Q: What is the starting design, and how does it sit?

A: It is an antibody Fv against a PAS domain S-box protein from Niallia circulans.

Target: MNVNDTPSLDFFRILVEHVSDWIWQLNEHWQFTYSNSIVEEILGYSSAEILGQSLFSYIKADEIPTLKTKLSTAKENNKTLYNMDFTMIHRNGYDVLIETNAKPIINSQNIAIGYSGINRDITLWKKNQERATITRYN

Starting Fv: VH: DVQLQESGPGLVKPSQSLSLTCSVTGYSINSYVYWSWIRQFPGNKLEWMGYINVNDVTSFNPSLKSRFSITRDTSKNQFFLKLNSVTTEDTATYYCTRGGLDDDAMGFWGQGTSVTVSS VL: DIQLTQTTSSLSASLGDRVTISCRASQDNNAIYNWYQQKPDGTVKLLIYYTTFLESGVPSRFTASGSGRDYSLAISNLEQEDIATYFCQQKFPPLSTFGGGTKLEIK

Computed backbone of the complex, before any changes:
């Protein structure tokens, strides 16, 4: 990269595609409009496969009612999603614990028209925390 | 308000290609939902055939993928099925469907079009 | 691919009864289950999505439940309009699999 050049759109795309976190964007109907390639490492689906799909297609079924309520309330109030946990389902059928941080995409009328954010796979961290708790207090 | 209508020939000869059209009114097919073809065999068994999404990415039932394609024409608000090398086993009622805006269920179905494969 | 079995292909019941239609998956893959009603004229309507959510305009006498491999649709206070074939569907992106259907007849 040239120190004196304005970064190109290709440069920003390359950076987003190489970060270790899953970066995504949802529209006002909770459908994926963007995802970097990290989703494949986390869920086993390519970014192309998830575009246009509802977020809720990948959520553990018993968590869907609570998550829909939380997201609808946040959108209505233009609220940031901060360290929000939920379970997604891998292509191979197993649970993946996700921590999300996301900001509303606000139009000129101060209305949230979607969200952009970052998901992190916290499955291993949560399992290690639970194991340590059980061991220390038996 | 959203309506889907299948159209195409009701009779196709074995070894020919089946082509069907789904005409959509009340909603743009240039959207972030999945557009699918479903068929129902004599005896009522339903089979998911495949979908096409906003980026023209397709996914097909493995039993069909070498014979089957889905395309769309956003200017006509239509999407299409093509099934090559048909046999009598492809005799079915064919439905087109749309997934929901914020869910993945097939909330919108066409009325279906009957296709017989016979010499 | 996952197979869905609706072991009862036909049910006969009386008006006002409660019936339960079963759907069993060949394996537990944490999938989402939907339920559809196909009327005798061939029209298909979504009843239940995300395993337990009632679609808009569907009477509350329709309920669904299940976990693991075993899922069911219950219909309370059967009415004449409930004469139909009922299908379960497993949605496990990008794939979709239907059960064989259960035909409900009213005596």
């Amino acid at each position: 990269m040239n120190v004196n050049d304005t970064p190109s759109l290709d440069f920003f795309r390359i950076l987003v595609e190489h970060v270790s976190d899953w970066i995504w964007q949802l529209n006002e109907h909770w459908q994926f409009t963007y995802s970097n390639s990290i989703v494949e490492e986390i869920l086993g689906y390519s970014s192309a496969e998830i575009l246009g799909q509802s977020l809720f297609s990948y959520i553990k079924a018993d968590e869907i009612p609570t998550l829909k309520t939380k997201l609808s309330t946040a959108k209505e109030n233009n609220k940031t999603l901060y360290n929000m946990d939920f379970t997604m389902i891998h292509r191979n059928g197993y649970d993946v614990l996700i921590e999300t941080n996301a900001k509303p995409i606000i139009n000129s009328q101060n209305i949230a028209i979607g969200y952009s954010g970052i998901n992190r796979d916290i499955t291993l961290w949560k399992k290690n925390q639970e194991r340590a708790t059980i061991t220390r207090y038996n | 308000d959203v309506q889907l209508q299948e159209s195409g020939p009701g009779l196709v000869k074995p070894s020919q290609s089946l082509s069907l059209t789904c005409s959509v009114t009340g909603y743009s097919i240039n959207s972030y939902v999945y557009w699918s073809w479903i068929r129902q065999f004599p005896g009522n068994k339903l089979e998911w055939m495949g979908y096409i999404n906003v980026n023209d990415v397709t996914s097909f039932n493995p039993s069909l993928k070498s014979r089957f394609s889905i395309t769309r024409d956003t200017s006509k608000n239509q999407f299409f099925l093509k099934l090559n090398s048909v046999t009598t086993e492809d005799t079915a009622t064919y439905y087109c469907t749309r997934g929901g805006l914020d869910d993945d269920a097939m909330g919108f179905w066409g009325q279906g079009t009957s296709v017989t494969v016979s010499s | 691919d996952i197979q869905l079995t609706q072991t009862t292909s036909s049910l006969s019941a009386s008006l006002g009864d409660r019936v339960t239609i079963s759907c069993r998956a060949s394996q537990d893959n944490n999938a989402i289950y939907n339920w559809y009603q196909q009327k005798p004229d061939g029209t298909v309507k979504l009843l239940i999505y995300y395993t337990t959510f009632l679609e808009s305009g569907v009477p509350s006498r329709f309920t669904a439940s299940g976990s693991g491999r075993d899922y069911s649709l219950a219909i309370s206070n059967l009415e004449q309009e409930d004469i139909a074939t009922y299908f379960c569907q497993q949605k496990f992106p990008p794939l979709s699999t239907f059960g064989g259907g259960t035909k409900l007849e009213i005596k």

Structures and changes in binding here are all predictions, never measurements. Numbering runs sequentially along each chain. VH lies against target His29, Gln31 and the stretch from Glu49 to Ser57. VL covers target Tyr45, the helical region from Phe56 to Lys68, and the patch around Ile89. This design is the first incumbent, the one a swap must beat.

Q: In CDR-L2, VL Tyr50 hydrogen-bonds to target Ser54 and packs on Phe56 and Ile64. What does Y50V do?

A: It makes the design less likely to bind, by the model. Valine keeps only Ile64, probably because it lacks both the ring's reach and the hydroxyl.

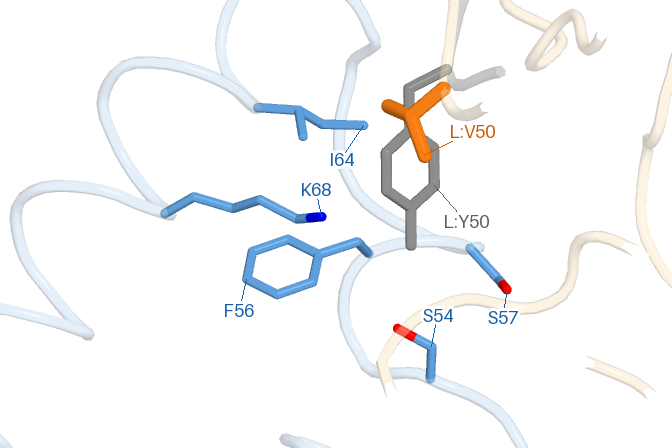
VL Y50V near target Ser54, Phe56 and Ile64, with the old side chain gray, the new one orange and target residues blue. Here and below, any dashes link polar atoms that lie close in one sampled model; the text follows the consensus of the predictions, so the two can differ.

Q: VH Asp102, in CDR-H3, touches target His29, bonds to Ser54 through its backbone and forms a salt bridge with Lys68. What about D102W?

A: The predicted chance of binding falls sharply. Tryptophan keeps the backbone bond and rests on Phe56 and Lys68, but loses His29 and the salt bridge. A bulky hydrophobe seems ill suited to this polar spot.

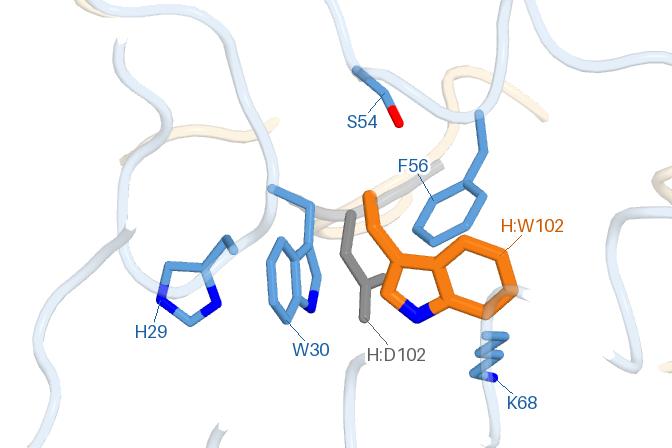
VH D102W with target His29, Ser54, Phe56 and Lys68.

Q: VH Val57, in CDR-H2, grazes target Ala48. And V57I?

A: The model finds binding about as likely as before, so the incumbent stays. Isoleucine makes no lasting contact, suggesting the extra carbon has little to meet.

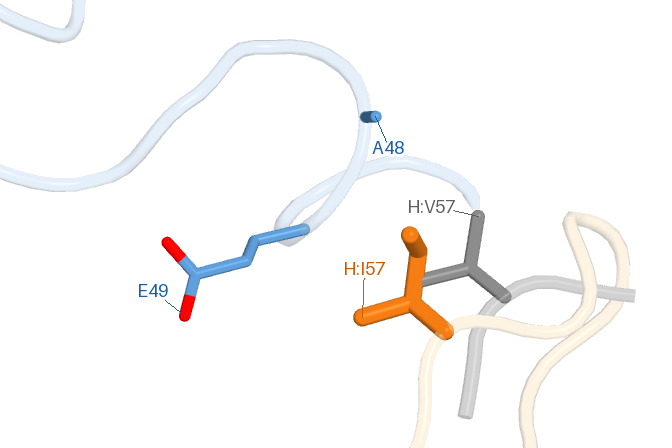
VH V57I beside target Ala48 and Glu49.

Q: What if VH Asp102, the partner of target Lys68, takes D102I?

A: Binding becomes far less likely, by the model. No reliable pose emerges, though losing a small polar group is a plausible cause.

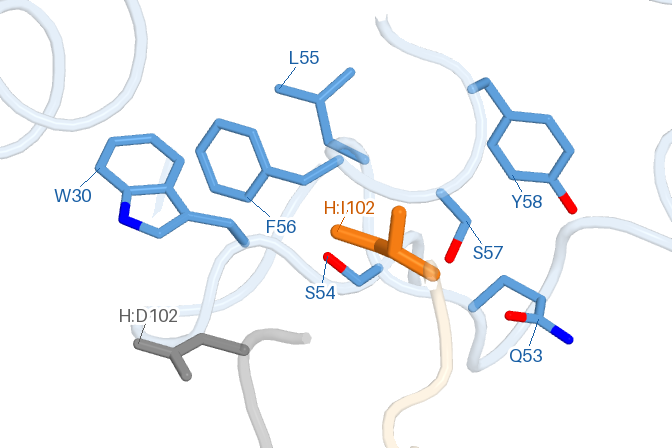
VH D102I laid onto the earlier pose, near target Trp30, Ser54 and Phe56.

Q: In CDR-L3, VL Phe92 lies against target Ile89, Arg91 and Gly93. How does F92T fare?

A: The model rates it less likely to bind. Threonine, apparently too small to span the patch, holds no steady contact. VL Pro94 picks up target Arg91 and VH Asn53 bonds to the Ala48 backbone, but the VH Asp102 salt bridge goes.

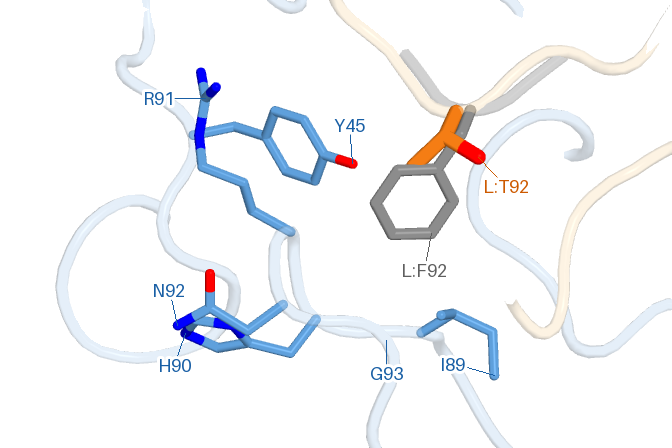
VL F92T with target Ile89, Arg91 and Gly93.

Q: And D102L, replacing the VH aspartate between target His29 and Lys68?

A: This design is much less likely to bind in the model, which cannot place it with confidence. Aromatic and aliphatic replacements both do badly, pointing to a need for small size or polarity.

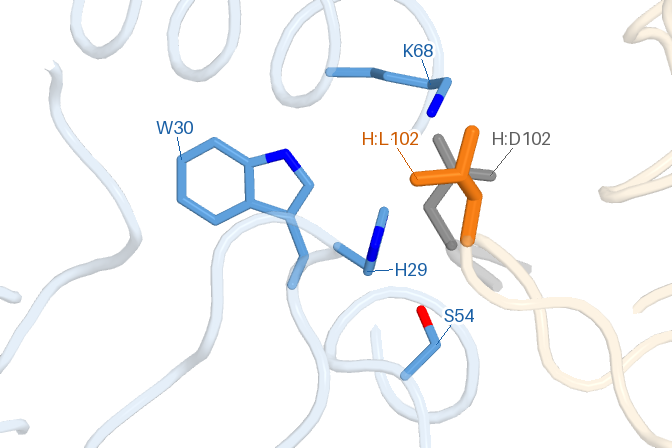
VH D102L with target His29, Ser54 and Lys68.

Q: VL Pro93, in CDR-L3, nestles against target Tyr45, Ser57 and Tyr58, and its backbone bonds to Tyr45. What comes of P93K?

A: A steep drop in the modelled likelihood of binding. Lysine retains only the packing on Tyr45. Proline's compact ring may both fit this niche and hold the loop in shape.

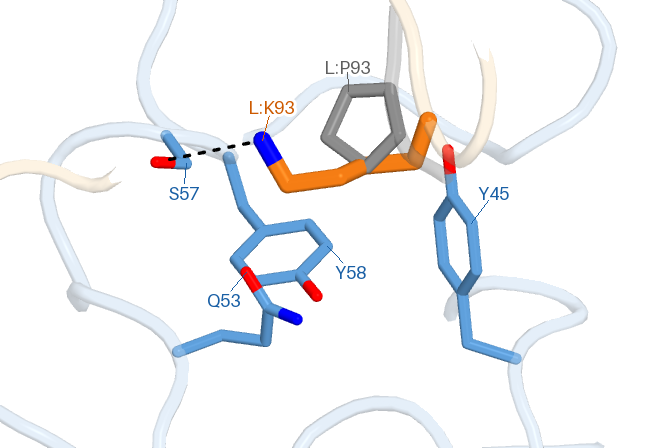
VL P93K with target Tyr45, Ser57 and Tyr58.

Q: VH Asn55, in CDR-H2, just brushes target Leu51. What about N55E?

A: The predicted chance of binding hardly moves, and the swap is not kept. Glutamate finds no steady partner, so it probably faces solvent.

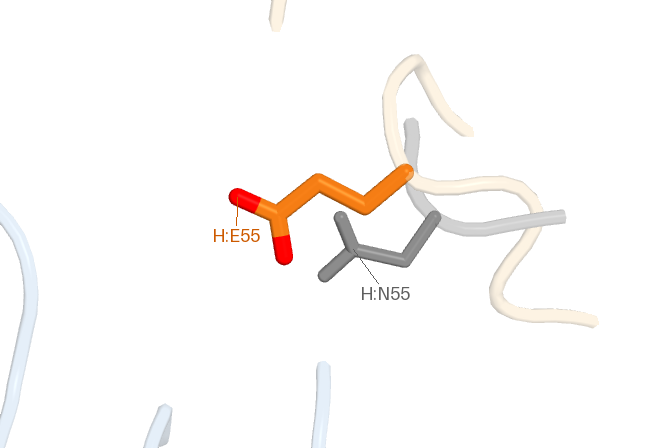
VH N55E, with the old binder laid onto the new pose and no target residue close enough to draw.

Q: Suppose VL Pro93, against target Tyr45, Ser57 and Tyr58, takes P93W?

A: By the model, binding is far less likely. Yet tryptophan keeps proline's contacts, adds Glu49 and Gln53, and hydrogen-bonds to the latter. Meanwhile VL Phe53 loses target Ile64 and Lys68. Extra contacts apparently cannot make up for losing a compact, rigid residue.

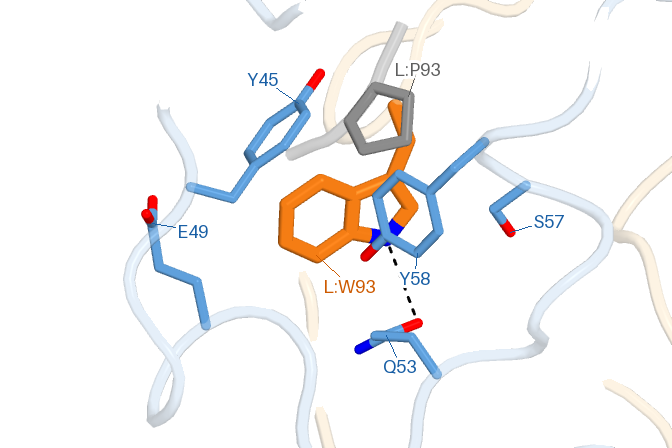
VL P93W with target Tyr45, Glu49, Gln53, Ser57 and Tyr58.

Q: What does F92P do to the VL ring covering target Ile89, Arg91 and Gly93?

A: It leaves the design much less likely to bind, by the model, with no dependable pose. Proline removes the aromatic surface and may also distort the loop.

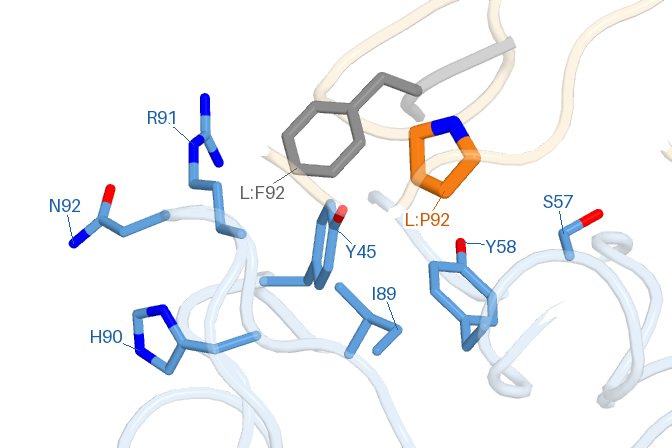
VL F92P near target Tyr45, Ile89 and Arg91.

Q: VH Asn53, in CDR-H2, hydrogen-bonds to the backbone of target Leu51. And N53D?

A: Binding is predicted to be less likely. The pose shifts, leaving aspartate only grazing Gln31 and Gly52. VH Tyr32 and Leu101 lose their backbone bonds to target Gln31, though new bonds form with Gln53 and Ser57. Asparagine can donate a hydrogen bond to a backbone carbonyl and aspartate cannot, which may explain this.

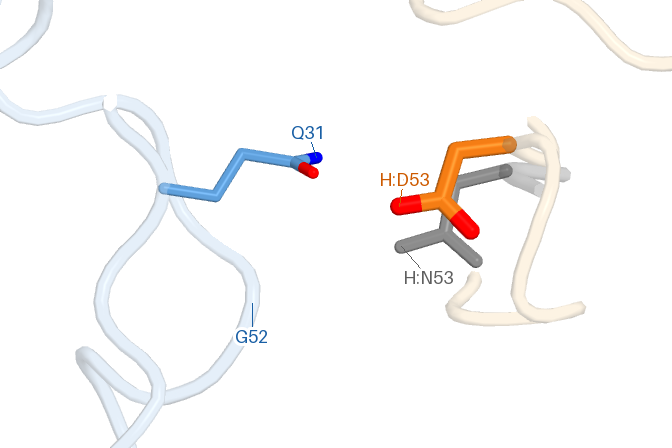
VH N53D near target Gln31 and Gly52, with the old binder laid onto the new pose.

Q: In CDR-L1, VL Asn30 touches target Ile89 and bonds to Asp95 and the Gly93 backbone. How about N30F?

A: The model makes it less likely to bind. Phenylalanine packs on Lys60 and Ile89 and gains a backbone bond to Ala61, but both original bonds vanish. VL Ile32 and Phe53 also lose contacts, so the ring may unsettle its neighbours.

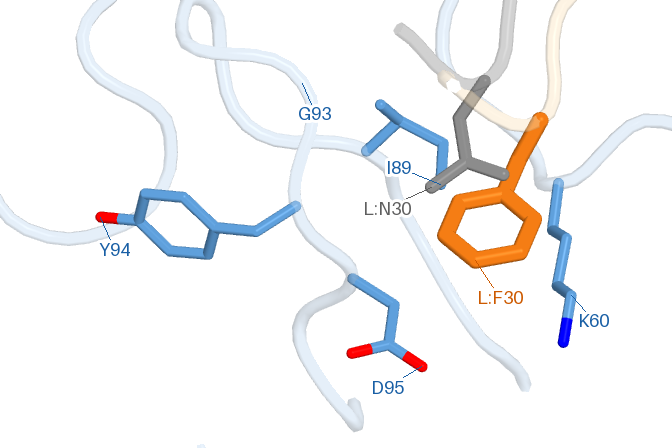
VL N30F with target Lys60, Ile89, Gly93 and Asp95.

Q: And F92G, where VL Phe92 meets the target's Ile89 patch?

A: The modelled chance of binding falls a long way, and the pose is uncertain. As with threonine and proline, the missing ring is the likely cost, perhaps compounded by a looser loop.

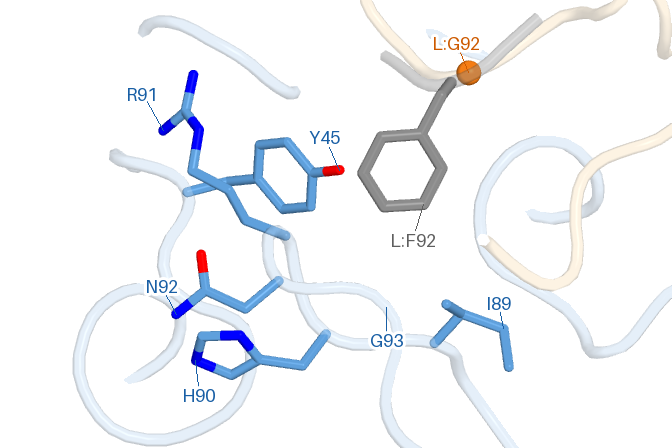
VL F92G with target Ile89, Arg91 and Gly93.

Q: VL Glu55, in CDR-L2, has no steady contact with the target. What does E55A do?

A: The design is more likely to bind, by the model, and becomes the incumbent. Alanine makes no steady contact either. VL Tyr50 gains target Lys68, while the VH Asp102 salt bridge and the VH Leu101 bond to Gln31 disappear. These contacts do not explain the gain, but they suggest the salt bridge itself is dispensable.

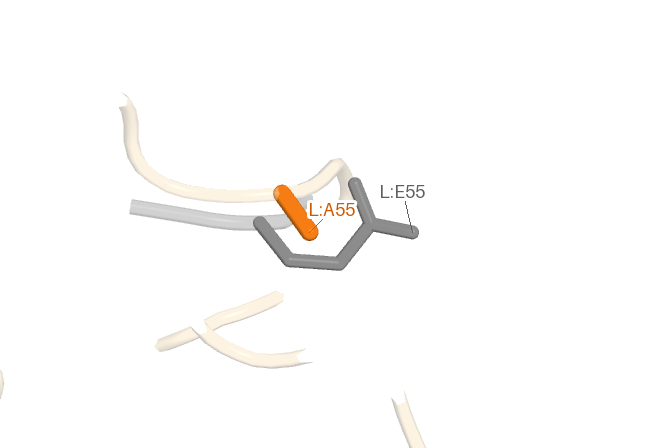
VL E55A, with no target residue close enough to draw.

Q: In this incumbent, VH Tyr34 of CDR-H1 packs on target Gln53. What about Y34I?

A: The predicted likelihood of binding rises, so the swap joins VL E55A. Isoleucine still meets Gln53. VH Tyr32, Asn53 and Val57 gain target Leu51, the Ala48 backbone and Glu49 respectively, while VL Asn30 loses its bond to Asp95. The smaller side chain may let VH settle closer.

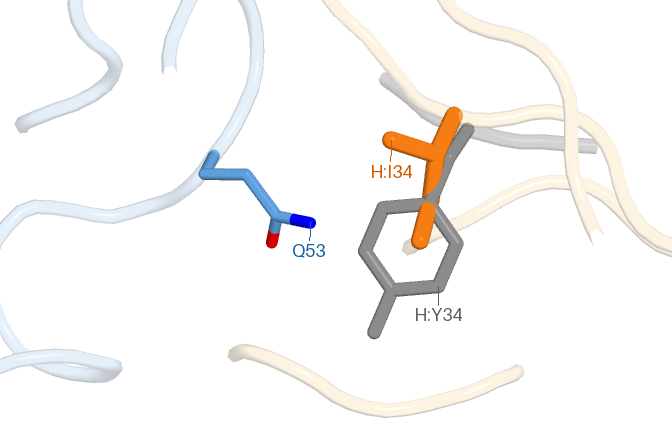
VH Y34I beside target Gln53.

Q: VH Asn55 now skims target Ala48 and Leu51. And N55A?

A: By the model, this design is more likely to bind, and it takes over as incumbent. Alanine skims the same residues. VH Asp104 gains a bond to the target Ser57 backbone, and VH Tyr32 loses Leu51. The reason is unclear, and glutamate's neutral result came in a different background.

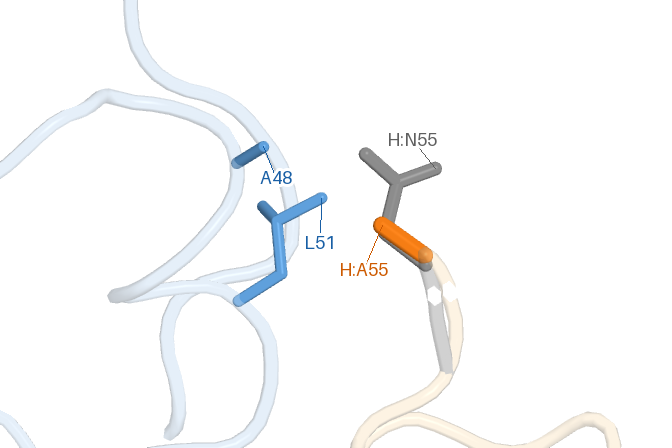
VH N55A beside target Ala48 and Leu51.

Q: Which design is best overall?

A: The one carrying VL E55A and VH Y34I/N55A. It has a confidently predicted interface and is far more likely to bind than the start, by the model.

Final Fv: VH: DVQLQESGPGLVKPSQSLSLTCSVTGYSINSYVIWSWIRQFPGNKLEWMGYINVADVTSFNPSLKSRFSITRDTSKNQFFLKLNSVTTEDTATYYCTRGGLDDDAMGFWGQGTSVTVSS VL: DIQLTQTTSSLSASLGDRVTISCRASQDNNAIYNWYQQKPDGTVKLLIYYTTFLASGVPSRFTASGSGRDYSLAISNLEQEDIATYFCQQKFPPLSTFGGGTKLEIK

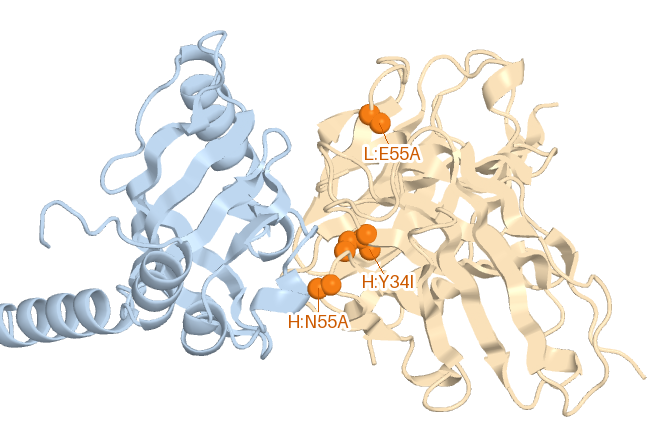
The final complex, with the target pale blue, the binder pale orange and side chains differing from the start as orange spheres.

Q: What does this target want from a binder?

A: The predictions favor aromatic rings at VL Tyr50, over target Ser54, Phe56 and Ile64, and at VL Phe92, over Ile89. They favor compact VL Pro93 against target Tyr45 and Tyr58, small polar VH Asp102 near His29 and Lys68, and a hydrogen-bond donor, VH Asn53, facing the Leu51 backbone. At VL 30, asparagine is preferred to phenylalanine.

They disfavor shrinking those rings, enlarging VL 93, making VH 102 hydrophobic or making VH 53 acidic. The predicted gains come from smaller, uncharged side chains where direct contact is light or absent: isoleucine at VH 34, and alanine at VH 55 and VL 55.